The target was a DUF5615 domain-containing protein from Leptospira.

Target sequence: MLLYDANLSPNLVEHLSDIFPNSKHVFSLGIQSSDELIWEKAYEKKLIIVTKDNDFNKILEKKGFPPKIIQIKRGNCSTSSVVTLLKENCETIIAFTKNPEAGILFLV

Starting antibody Fv, numbered sequentially along each chain: VH: EVTLKESGPALVKPTQTLTLTCTFSGFSATLRVFEVGWIRQPPGKALEWLANIKWNDRKRYNPSLKNRLTISKDTSKNQVVLTMTNMDPVDTATYYCARKGYTAFDVWGQGTMVTVSS VL: DIQMTQSPSSLSASVGDRVTITCLASEDIDGFLAWYQQKPGKAPKLLIYAADDLESGVPSRFSGSGSGTDYTLTISSLQPEDFATYYCQQSYSLPYTFGGGTKVEIK

Predicted structure:
């Protein structure tokens, strides 16, 4: 369901597996070094990119979605804080995945 | 208001099976963040996690007790049930059910004391 | 299993004192740390979740800090109602495990 970028912990996959099944981390796919490769893999596997920064905005402008992007707008935080944020916004995220008009979601 | 309440026998004989029921209100077992667990505390000792059950019926057990524990839920009755087989005097404890919030147990029942003796 | 070592096992302090309780995990738990207060004959009460987030309704004199393996609960100005046993708990990996507790006595 989700593809976690390198600026997020691989442990998110396990901790969120019941809410966001079939999610991946870029480390498990060996693609962490290239935003373009991450974009292509997310498209191929029908995954939504989750990231802390805005690196994918230029790619989104050029190529459009899919894949969709979830951008976490919090500052420095633990993996436990990221889990809390994603669980708090679970219904919003699920609605976003189904919305054909929205390509990016910001979580604060 | 979120509440949980444990019910079950106060006294159990060695080798018997314990069945505890957690009745909850103020939150729904159909929410994707639903998670309820059981924790016990022997008199004067630390807390020990036993089992959790999630909205999708995913179950997790303490490995040290895995073959003795069964957890289930009845969504229509707002109940979570724990069964523990082959009770022994060392299992004497207060048994709590608690809601697991996002990363911690945020609401606890009052607990029920279970004594295991002949 | 992740072992949680609390220290001290007990302490005595005066009203108004700053109290710190430490919790050491046997491996990195990445902020999956909670603090609970338990008074005699009562259920545990959540104080802090995710290492440093204050649970709703908990007084601001309680705070959590730390990362990796080392975590701290601080009571900035101890009050008479803070007499209790405090437990840390990791939720990083199964089985979830608790510290042995710290009994805080008011002088």
């Amino acid at each position: 369901m989700l593809l976690y970028d390198a600026n997020l912990s691989p442990n998110l996959v396990e901790h969120l597996s019941d809410i966001f099944p079939n999610s991946k981390h870029v480390f498990s796919l060996g693609i962490q070094s290239s935003d373009e490769l991450i974009w292509e893999k997310a498209y191929e596997k029908k995954l939504i990119i989750v990231t802390k920064d805005n690196d994918f905005n230029k790619i989104l402008e050029k190529k459009g979605f899919p894949p969709k992007i979830i951008q976490i707008k919090r500052g420095n935080c633990s993996t436990s804080s990221v889990v809390t944020l994603l669980k708090e916004n679970c219904e919003t995220i699920i609605a976003f995945t189904k919305n054909p008009e929205a390509g990016i979601l910001f979580l604060v | 208001e979120v509440t949980l309440k444990e019910s079950g026998p106060a006294l159990v004989k060695p080798t018997q099976t314990l069945t505890l029921t957690c009745t909850f209100s103020g939150f729904s077992a159909t929410l994707r963040v639903f998670e309820v667990g059981w924790i016990r505390q022997p008199p004067g000792k630390a807390l020990e996690w036993l089992a959790n059950i999630k909205w999708n019926d995913r179950k997790r057990y303490n490995p040290s007790l895995k073959n003795r524990l069964t957890i289930s839920k009845d969504t229509s009755k707002n109940q979570v049930v724990l069964t523990m087989t082959n009770m022994d005097p060392v299992d004497t404890a207060t048994y709590y059910c608690a809601r697991k919030g996002y990363t911690a147990f945020d609401v606890w029942g009052q607990g029920t004391m279970v004594t295991v003796s002949s | 299993d992740i072992q949680m070592t609390q220290s001290p096992s007990s302490l005595s302090a005066s009203v108004g004192d700053r109290v710190t309780i430490t919790c050491l995990a046997s491996e990195d738990i990445d902020g999956f740390l909670a603090w609970y207060q338990q008074k005699p004959g009562k259920a545990p009460k959540l104080l802090i979740y995710a290492a440093d987030d204050l649970e709703s309704g908990v007084p601001s004199r309680f705070s959590g800090s730390g990362s990796g393996t080392d975590y701290t609960l601080t009571i900035s100005s101890l009050q008479p109602e803070d007499f209790a046993t405090y437990y840390c708990q990791q939720s990083y990996s199964l089985p979830y495990t608790f510290g042995g507790g710290t009994k805080v006595e008011i002088k």

Every structure and binding outcome I describe was computed, and none was measured.

## Trial 1

It was heavy Thr103Arg/light Ala50Leu that was evaluated first, and the result was predicted to bind more loosely than the parent sequence, meaning the best design so far. Heavy Thr103 had rested against target Val83, and light Ala50 against target Ser80. The variant gave no reliable binding pose, perhaps because larger side chains crowded that helix.

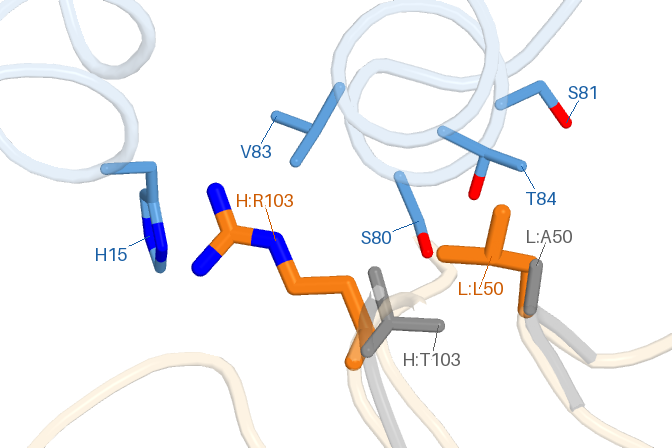
Light Ala50Leu/heavy Thr103Arg overlaid on the parent pose near target Ser80 and Val83, with old side chains gray, new ones orange and target residues blue. Dashes in these pictures mark polar contacts in a single prediction; a bond that most other predictions lack is treated as absent in the text.

## Trial 2

My read on heavy Val33Gln/Lys100Gln was a probable loss in predicted affinity. Heavy Val33 had grazed target Ile19 and Lys87, and heavy Lys100 had held a positive charge near that same lysine. Neither glutamine could be placed reliably, so I could not divide the blame.

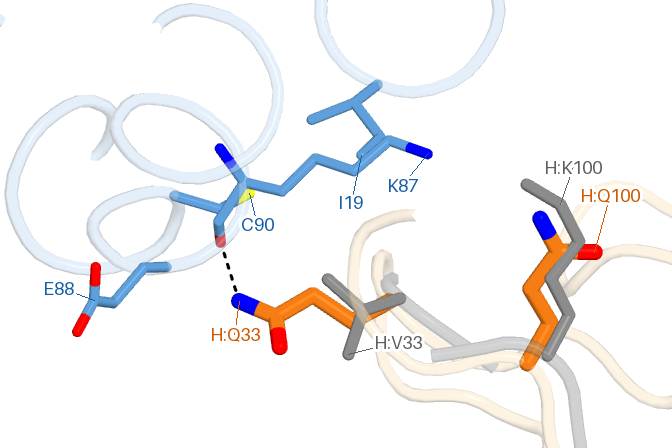
Heavy Val33Gln/Lys100Gln with target Ile19, Lys87, Glu88 and Cys90.

## Trial 3

The binder with heavy Arg58Lys/light Tyr92Asp was expected to bind about as avidly as the parent sequence, which stayed in place. Heavy Lys58 gave up arginine's salt bridge to target Asp18, and heavy Asn56 lost its hydrogen bond there too. Light Asp92 let go of target Asn11 but kept the backbone hydrogen bond to target His15 and added a side-chain one, possibly offsetting the losses.

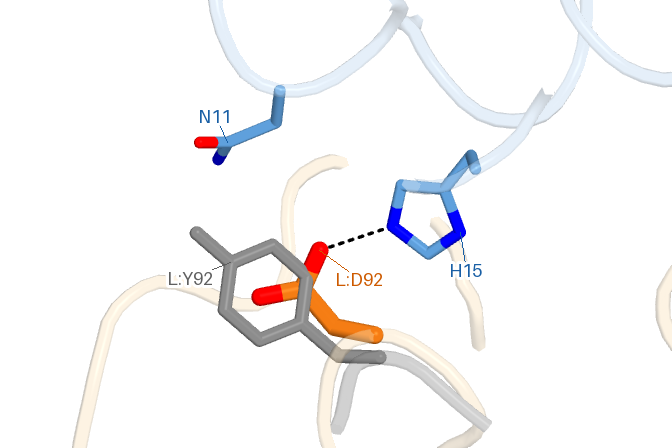
Light Tyr92Asp with target Asn11 and His15.

## Trial 4

Next came heavy Arg58Ile/light Gly31Leu, modelled as a looser binder than the parent sequence. No dependable pose emerged. Isoleucine could not replace the salt bridge to target Asp18, and leucine may have been too bulky where the glycine backbone had hydrogen-bonded to target Ser80.

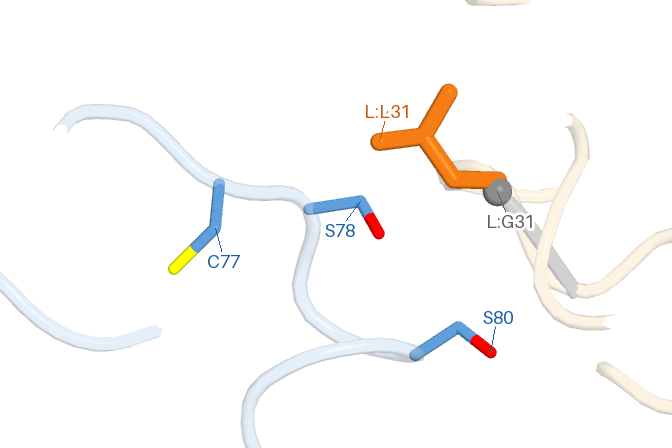
Light Gly31Leu overlaid on the parent pose near target Cys77, Ser78 and Ser80.

## Trial 5

I read heavy Asn56His/light Asp30Tyr as a likely drop in computed affinity. Heavy Asn56 had hydrogen-bonded to target Asp18, and light Asp30 to target Thr79. Rings may have fitted poorly in place of these short polar groups, though the new contacts remained unresolved.

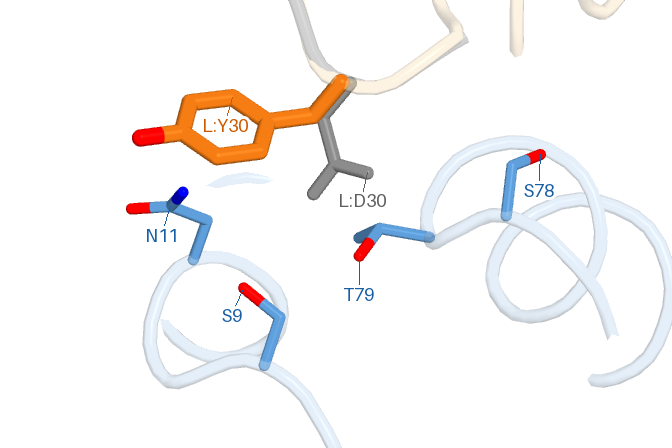
Light Asp30Tyr overlaid on the parent pose near target Asn11 and Thr79.

## Trial 6

With light Phe32Arg, the binder was predicted to hold the target less avidly than the parent sequence did. This CDR-L1 ring had nestled among target His15, Thr79, Ser80 and Val83. The variant found no convincing pose, and I inferred that a flexible, charged chain was a poor replacement for that broad packing surface.

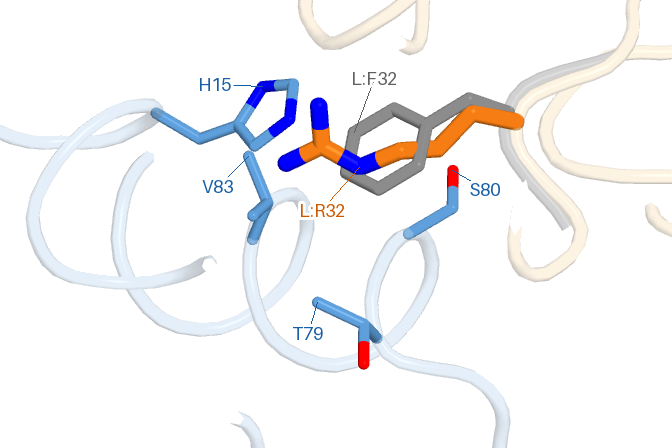
Light Phe32Arg overlaid on the parent pose near target His15, Thr79, Ser80 and Val83.

## Trial 7

Heavy Thr103Gly/light Tyr92Asp was evaluated, and the prediction was looser binding than the parent sequence, with no settled pose. Glycine removed the side chain that had met target Val83, and aspartate removed the ring against target Asn11. Light Asp92 had been tolerated in trial 3, which cast suspicion on the glycine without isolating it.

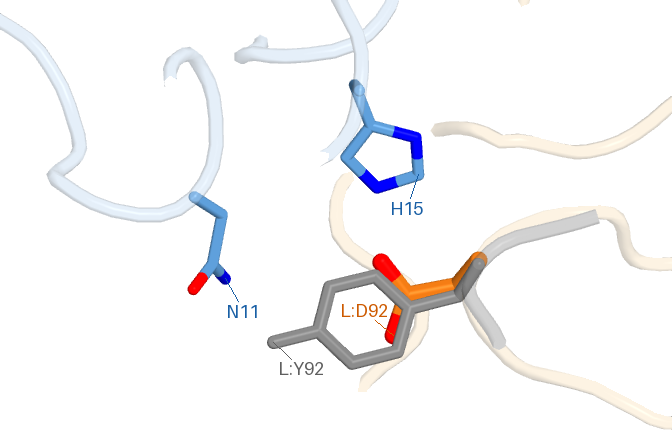
Light Tyr92Asp beside target Asn11 and His15.

## Trial 8

For heavy Arg58Tyr, my read was a probable loss in modelled affinity. The tyrosine could not be positioned with confidence, but as a neutral residue it had no way to keep this CDR-H2 salt bridge to target Asp18. That may have mattered in this parent sequence.

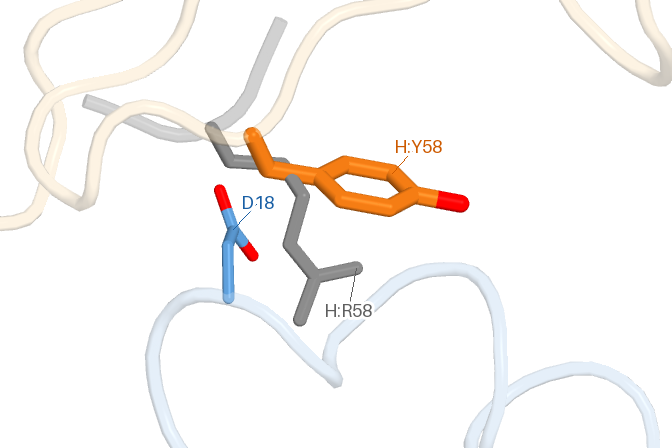
Heavy Arg58Tyr with target Asp18.

## Trial 9

The binder with heavy Val33Asp was expected to bind less avidly than the parent sequence. Valine had lightly touched target Ile19 and Lys87, yet an acid near that lysine yielded no trustworthy pose. Together with the glutamine in trial 2, this suggested a preference for nonpolar side chains at this CDR-H1 position.

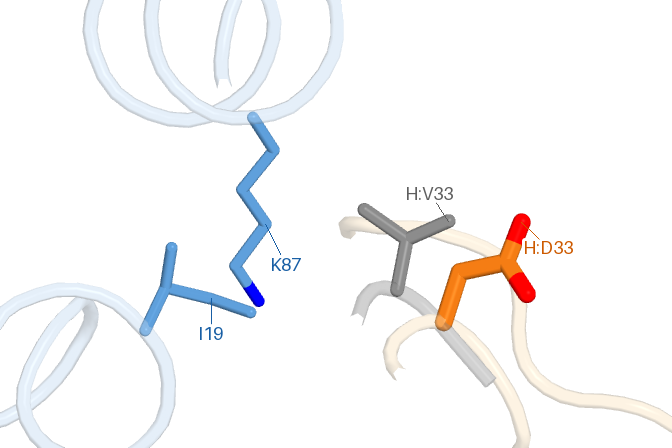
Heavy Val33Asp with target Ile19 and Lys87.

## Trial 10

Here it was heavy Tyr102Leu/light Gly31Asp under evaluation, and it was computed to bind more loosely than the parent sequence. Heavy Tyr102 had lain across target Thr84, Lys87 and Glu88, while the light Gly31 backbone had bonded to target Ser80. With no credible pose, either substitution could have been responsible.

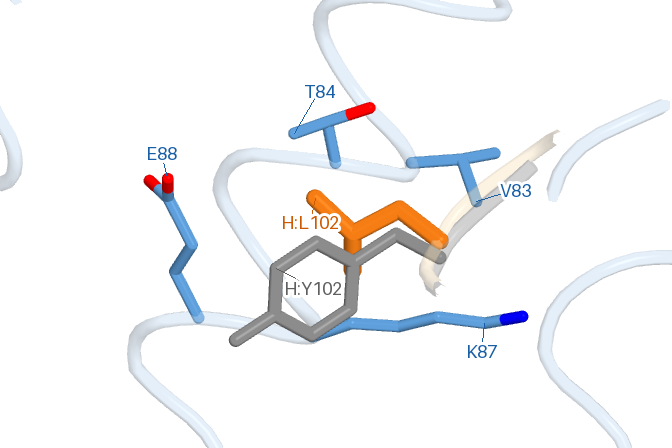
Heavy Tyr102Leu overlaid on the parent pose near target Thr84, Lys87 and Glu88.

## Trial 11

My read on heavy Arg58Lys alone was a likely fall in predicted affinity. The charge was kept, but the pose became uncertain, so arginine's reach and forked tip may have suited target Asp18 better. The comparison also suggested that light Tyr92Asp had compensated in trial 3.

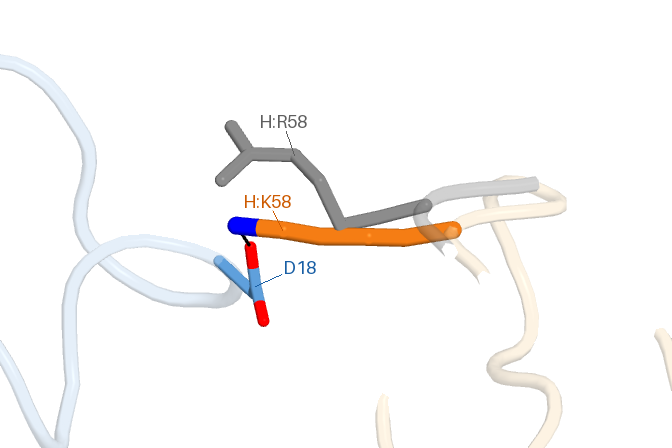
Heavy Arg58Lys with target Asp18.

## Trial 12

With heavy Asn56Leu/Thr103Gln, binding was expected to be less avid than with the parent sequence. Leucine could not supply asparagine's hydrogen bond to target Asp18, and glutamine put a longer polar group where threonine had met target Val83. The modelled complex was too uncertain to separate these explanations.

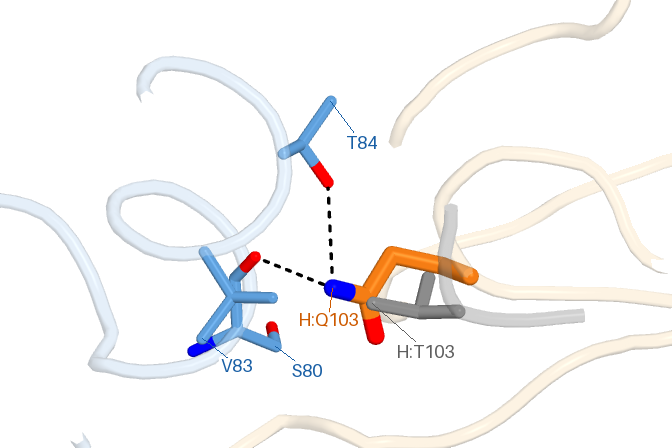
Heavy Thr103Gln with target Ser80, Val83 and Thr84.

## Trial 13

It was heavy Lys100Phe that was evaluated next, and the result was predicted to bind more tightly than the parent sequence, which it replaced. Phenylalanine made no lasting target contact, so the gain plausibly came from removing the repulsion between this CDR-H3 lysine and target Lys87. Glutamine had also removed that charge in trial 2, where heavy Val33Gln may have masked any benefit. Elsewhere, heavy Arg32 gained a hydrogen bond to the backbone of target Ile19, and heavy Arg58 lost its packing against target Asp18 but kept the salt bridge.

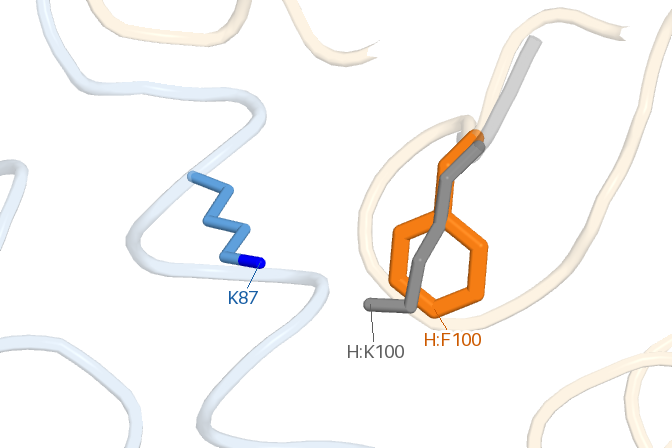
Heavy Lys100Phe with target Lys87.

## Trial 14

I read heavy Val33Leu/light Asp53Gln as a probable gain in predicted affinity, and both were carried forward. Heavy Val33 had leaned on target Lys87, whereas the longer leucine also packed against target Ile19 and Cys90. Light Asp53 had only brushed target Ser81, and glutamine made no persistent contact. Heavy Arg32 traded its contacts with target Cys90 and the Ile19 backbone for a salt bridge to target Glu91, while heavy Trp55 lost a hydrogen bond to the target Asp18 backbone. Fuller nonpolar packing seemed the likeliest explanation, though neither substitution was tested alone.

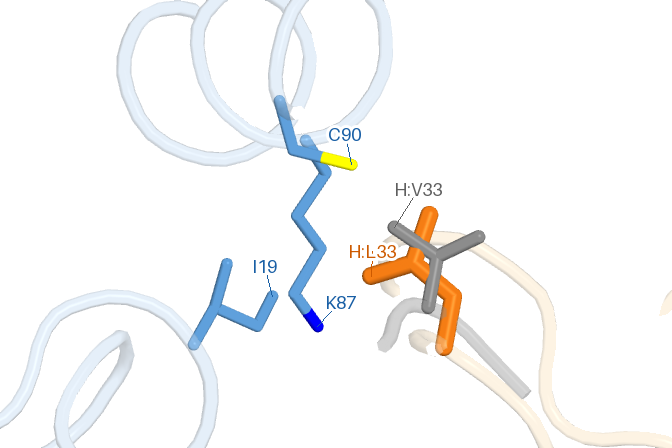
Heavy Val33Leu with target Ile19, Lys87 and Cys90.

## Trial 15

The binder with heavy Tyr102Leu was expected to bind more avidly than the parent sequence, and took its place. Leucine preserved the packing against target Thr84, Lys87 and Glu88 and the backbone hydrogen bond to Lys87, so local contacts did not explain the gain. Heavy Arg32 and Trp55 recovered the contacts lost in trial 14, with Arg32 leaving target Glu91 and Ile94. In hindsight, light Gly31Asp looked the likelier problem in trial 10, although the parent sequence had since changed.

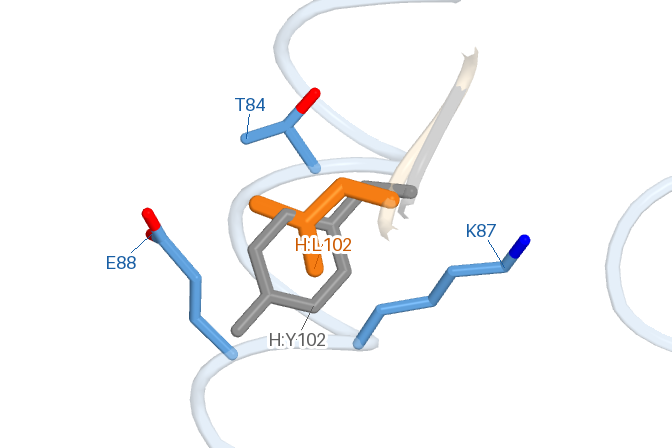
Heavy Tyr102Leu with target Thr84, Lys87 and Glu88.

## Trial 16

When light Asp30Glu was evaluated, it was modelled as about as tight a binder as the parent sequence, and was not kept. The longer acid still engaged target Thr79 and Ser80 and added hydrogen bonds to target Ser9 and Asn11. However, the bond to the target Thr79 backbone disappeared, and heavy Leu33 lost touch with target Cys90, so the changes may have cancelled.

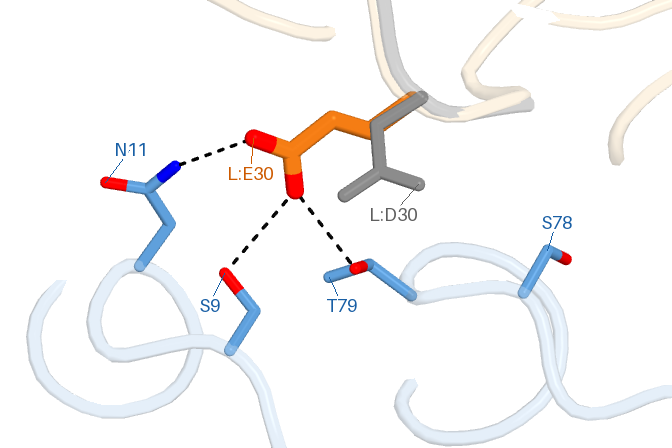
Light Asp30Glu with target Ser9, Asn11 and Thr79.

## Trial 17

My read on light Phe32Tyr was a probable loss in computed affinity, so phenylalanine stayed. Tyrosine kept the same packing partners and added a hydrogen bond to target His15. Meanwhile, heavy Arg32 reached target Ile94, and heavy Leu33 left target Cys90. The contacts gave no clear cause, though burying a hydroxyl may have cost more than its bond repaid.

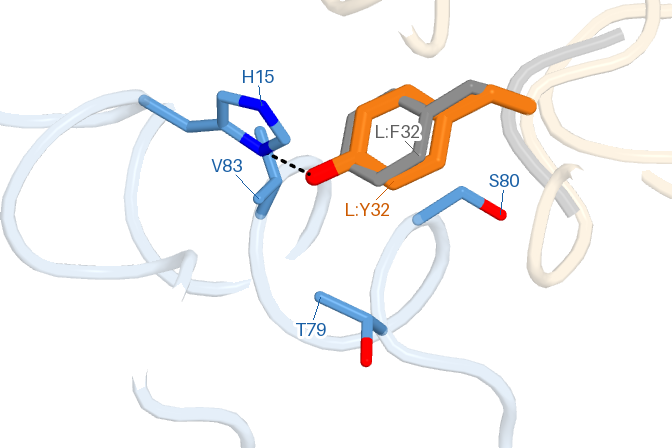
Light Phe32Tyr with target His15, Thr79, Ser80 and Val83.

## Trial 18

The binder with heavy Arg58Ser was predicted to bind about as avidly as the parent sequence, which was retained. Serine scarcely reached target Asp18, but heavy Arg60 formed a salt bridge there instead. Heavy Leu33 and light Ala50 lost their packing against target Cys90 and Ser80, respectively. The replacement bridge, or the improved parent sequence, may explain why serine was tolerated where tyrosine and lysine alone had not been.

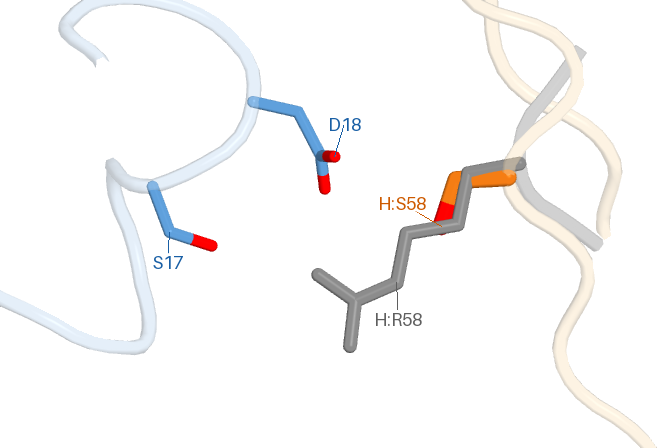
Heavy Arg58Ser with target Ser17 and Asp18.

## What the predictions favored

The best design came from trial 15. It carried heavy Val33Leu/Lys100Phe/Tyr102Leu and light Asp53Gln, and was predicted to bind far better than the starting sequence.

Final sequence: VH: EVTLKESGPALVKPTQTLTLTCTFSGFSATLRLFEVGWIRQPPGKALEWLANIKWNDRKRYNPSLKNRLTISKDTSKNQVVLTMTNMDPVDTATYYCARFGLTAFDVWGQGTMVTVSS VL: DIQMTQSPSSLSASVGDRVTITCLASEDIDGFLAWYQQKPGKAPKLLIYAADQLESGVPSRFSGSGSGTDYTLTISSLQPEDFATYYCQQSYSLPYTFGGGTKVEIK

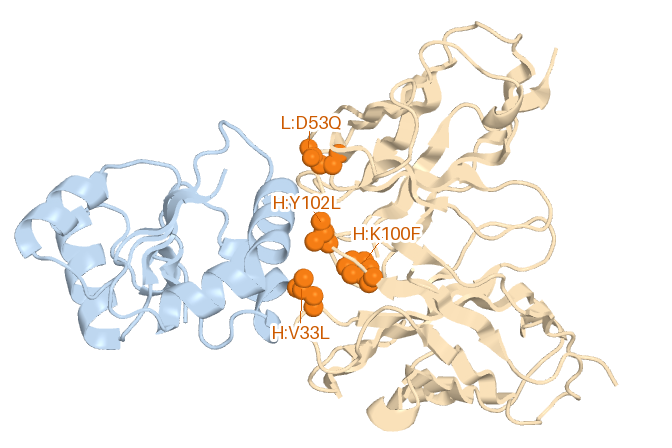
The whole final complex, with the target pale blue, the binder pale orange and side chains that differ from the start as orange spheres.

On the heavy chain, the predictions favored nonpolar side chains around target Lys87: leucines at 33 and 102 for packing, and an uncharged phenylalanine at 100. Heavy Arg32 lay against target Ile19 and Cys90. Target Asp18 was met by positive charges and hydrogen-bond donors from heavy Lys54, Trp55, Asn56 and Arg58, although Arg58 appeared replaceable when heavy Arg60 took over.

On the light chain, they favored an acid at 30 beside target Thr79, glycine at 31 and alanine at 50 against target Ser80, and phenylalanine at 32 between target His15 and Val83. Light Tyr92 supplied hydrogen bonds to target Asn11 and His15.

The predictions argued against lysine at heavy 100, an acid at heavy 33, and arginine or even tyrosine at light 32. Less firmly, since those substitutions came in pairs, they discouraged enlarging light 31 or 50 and replacing heavy Asn56 or Thr103.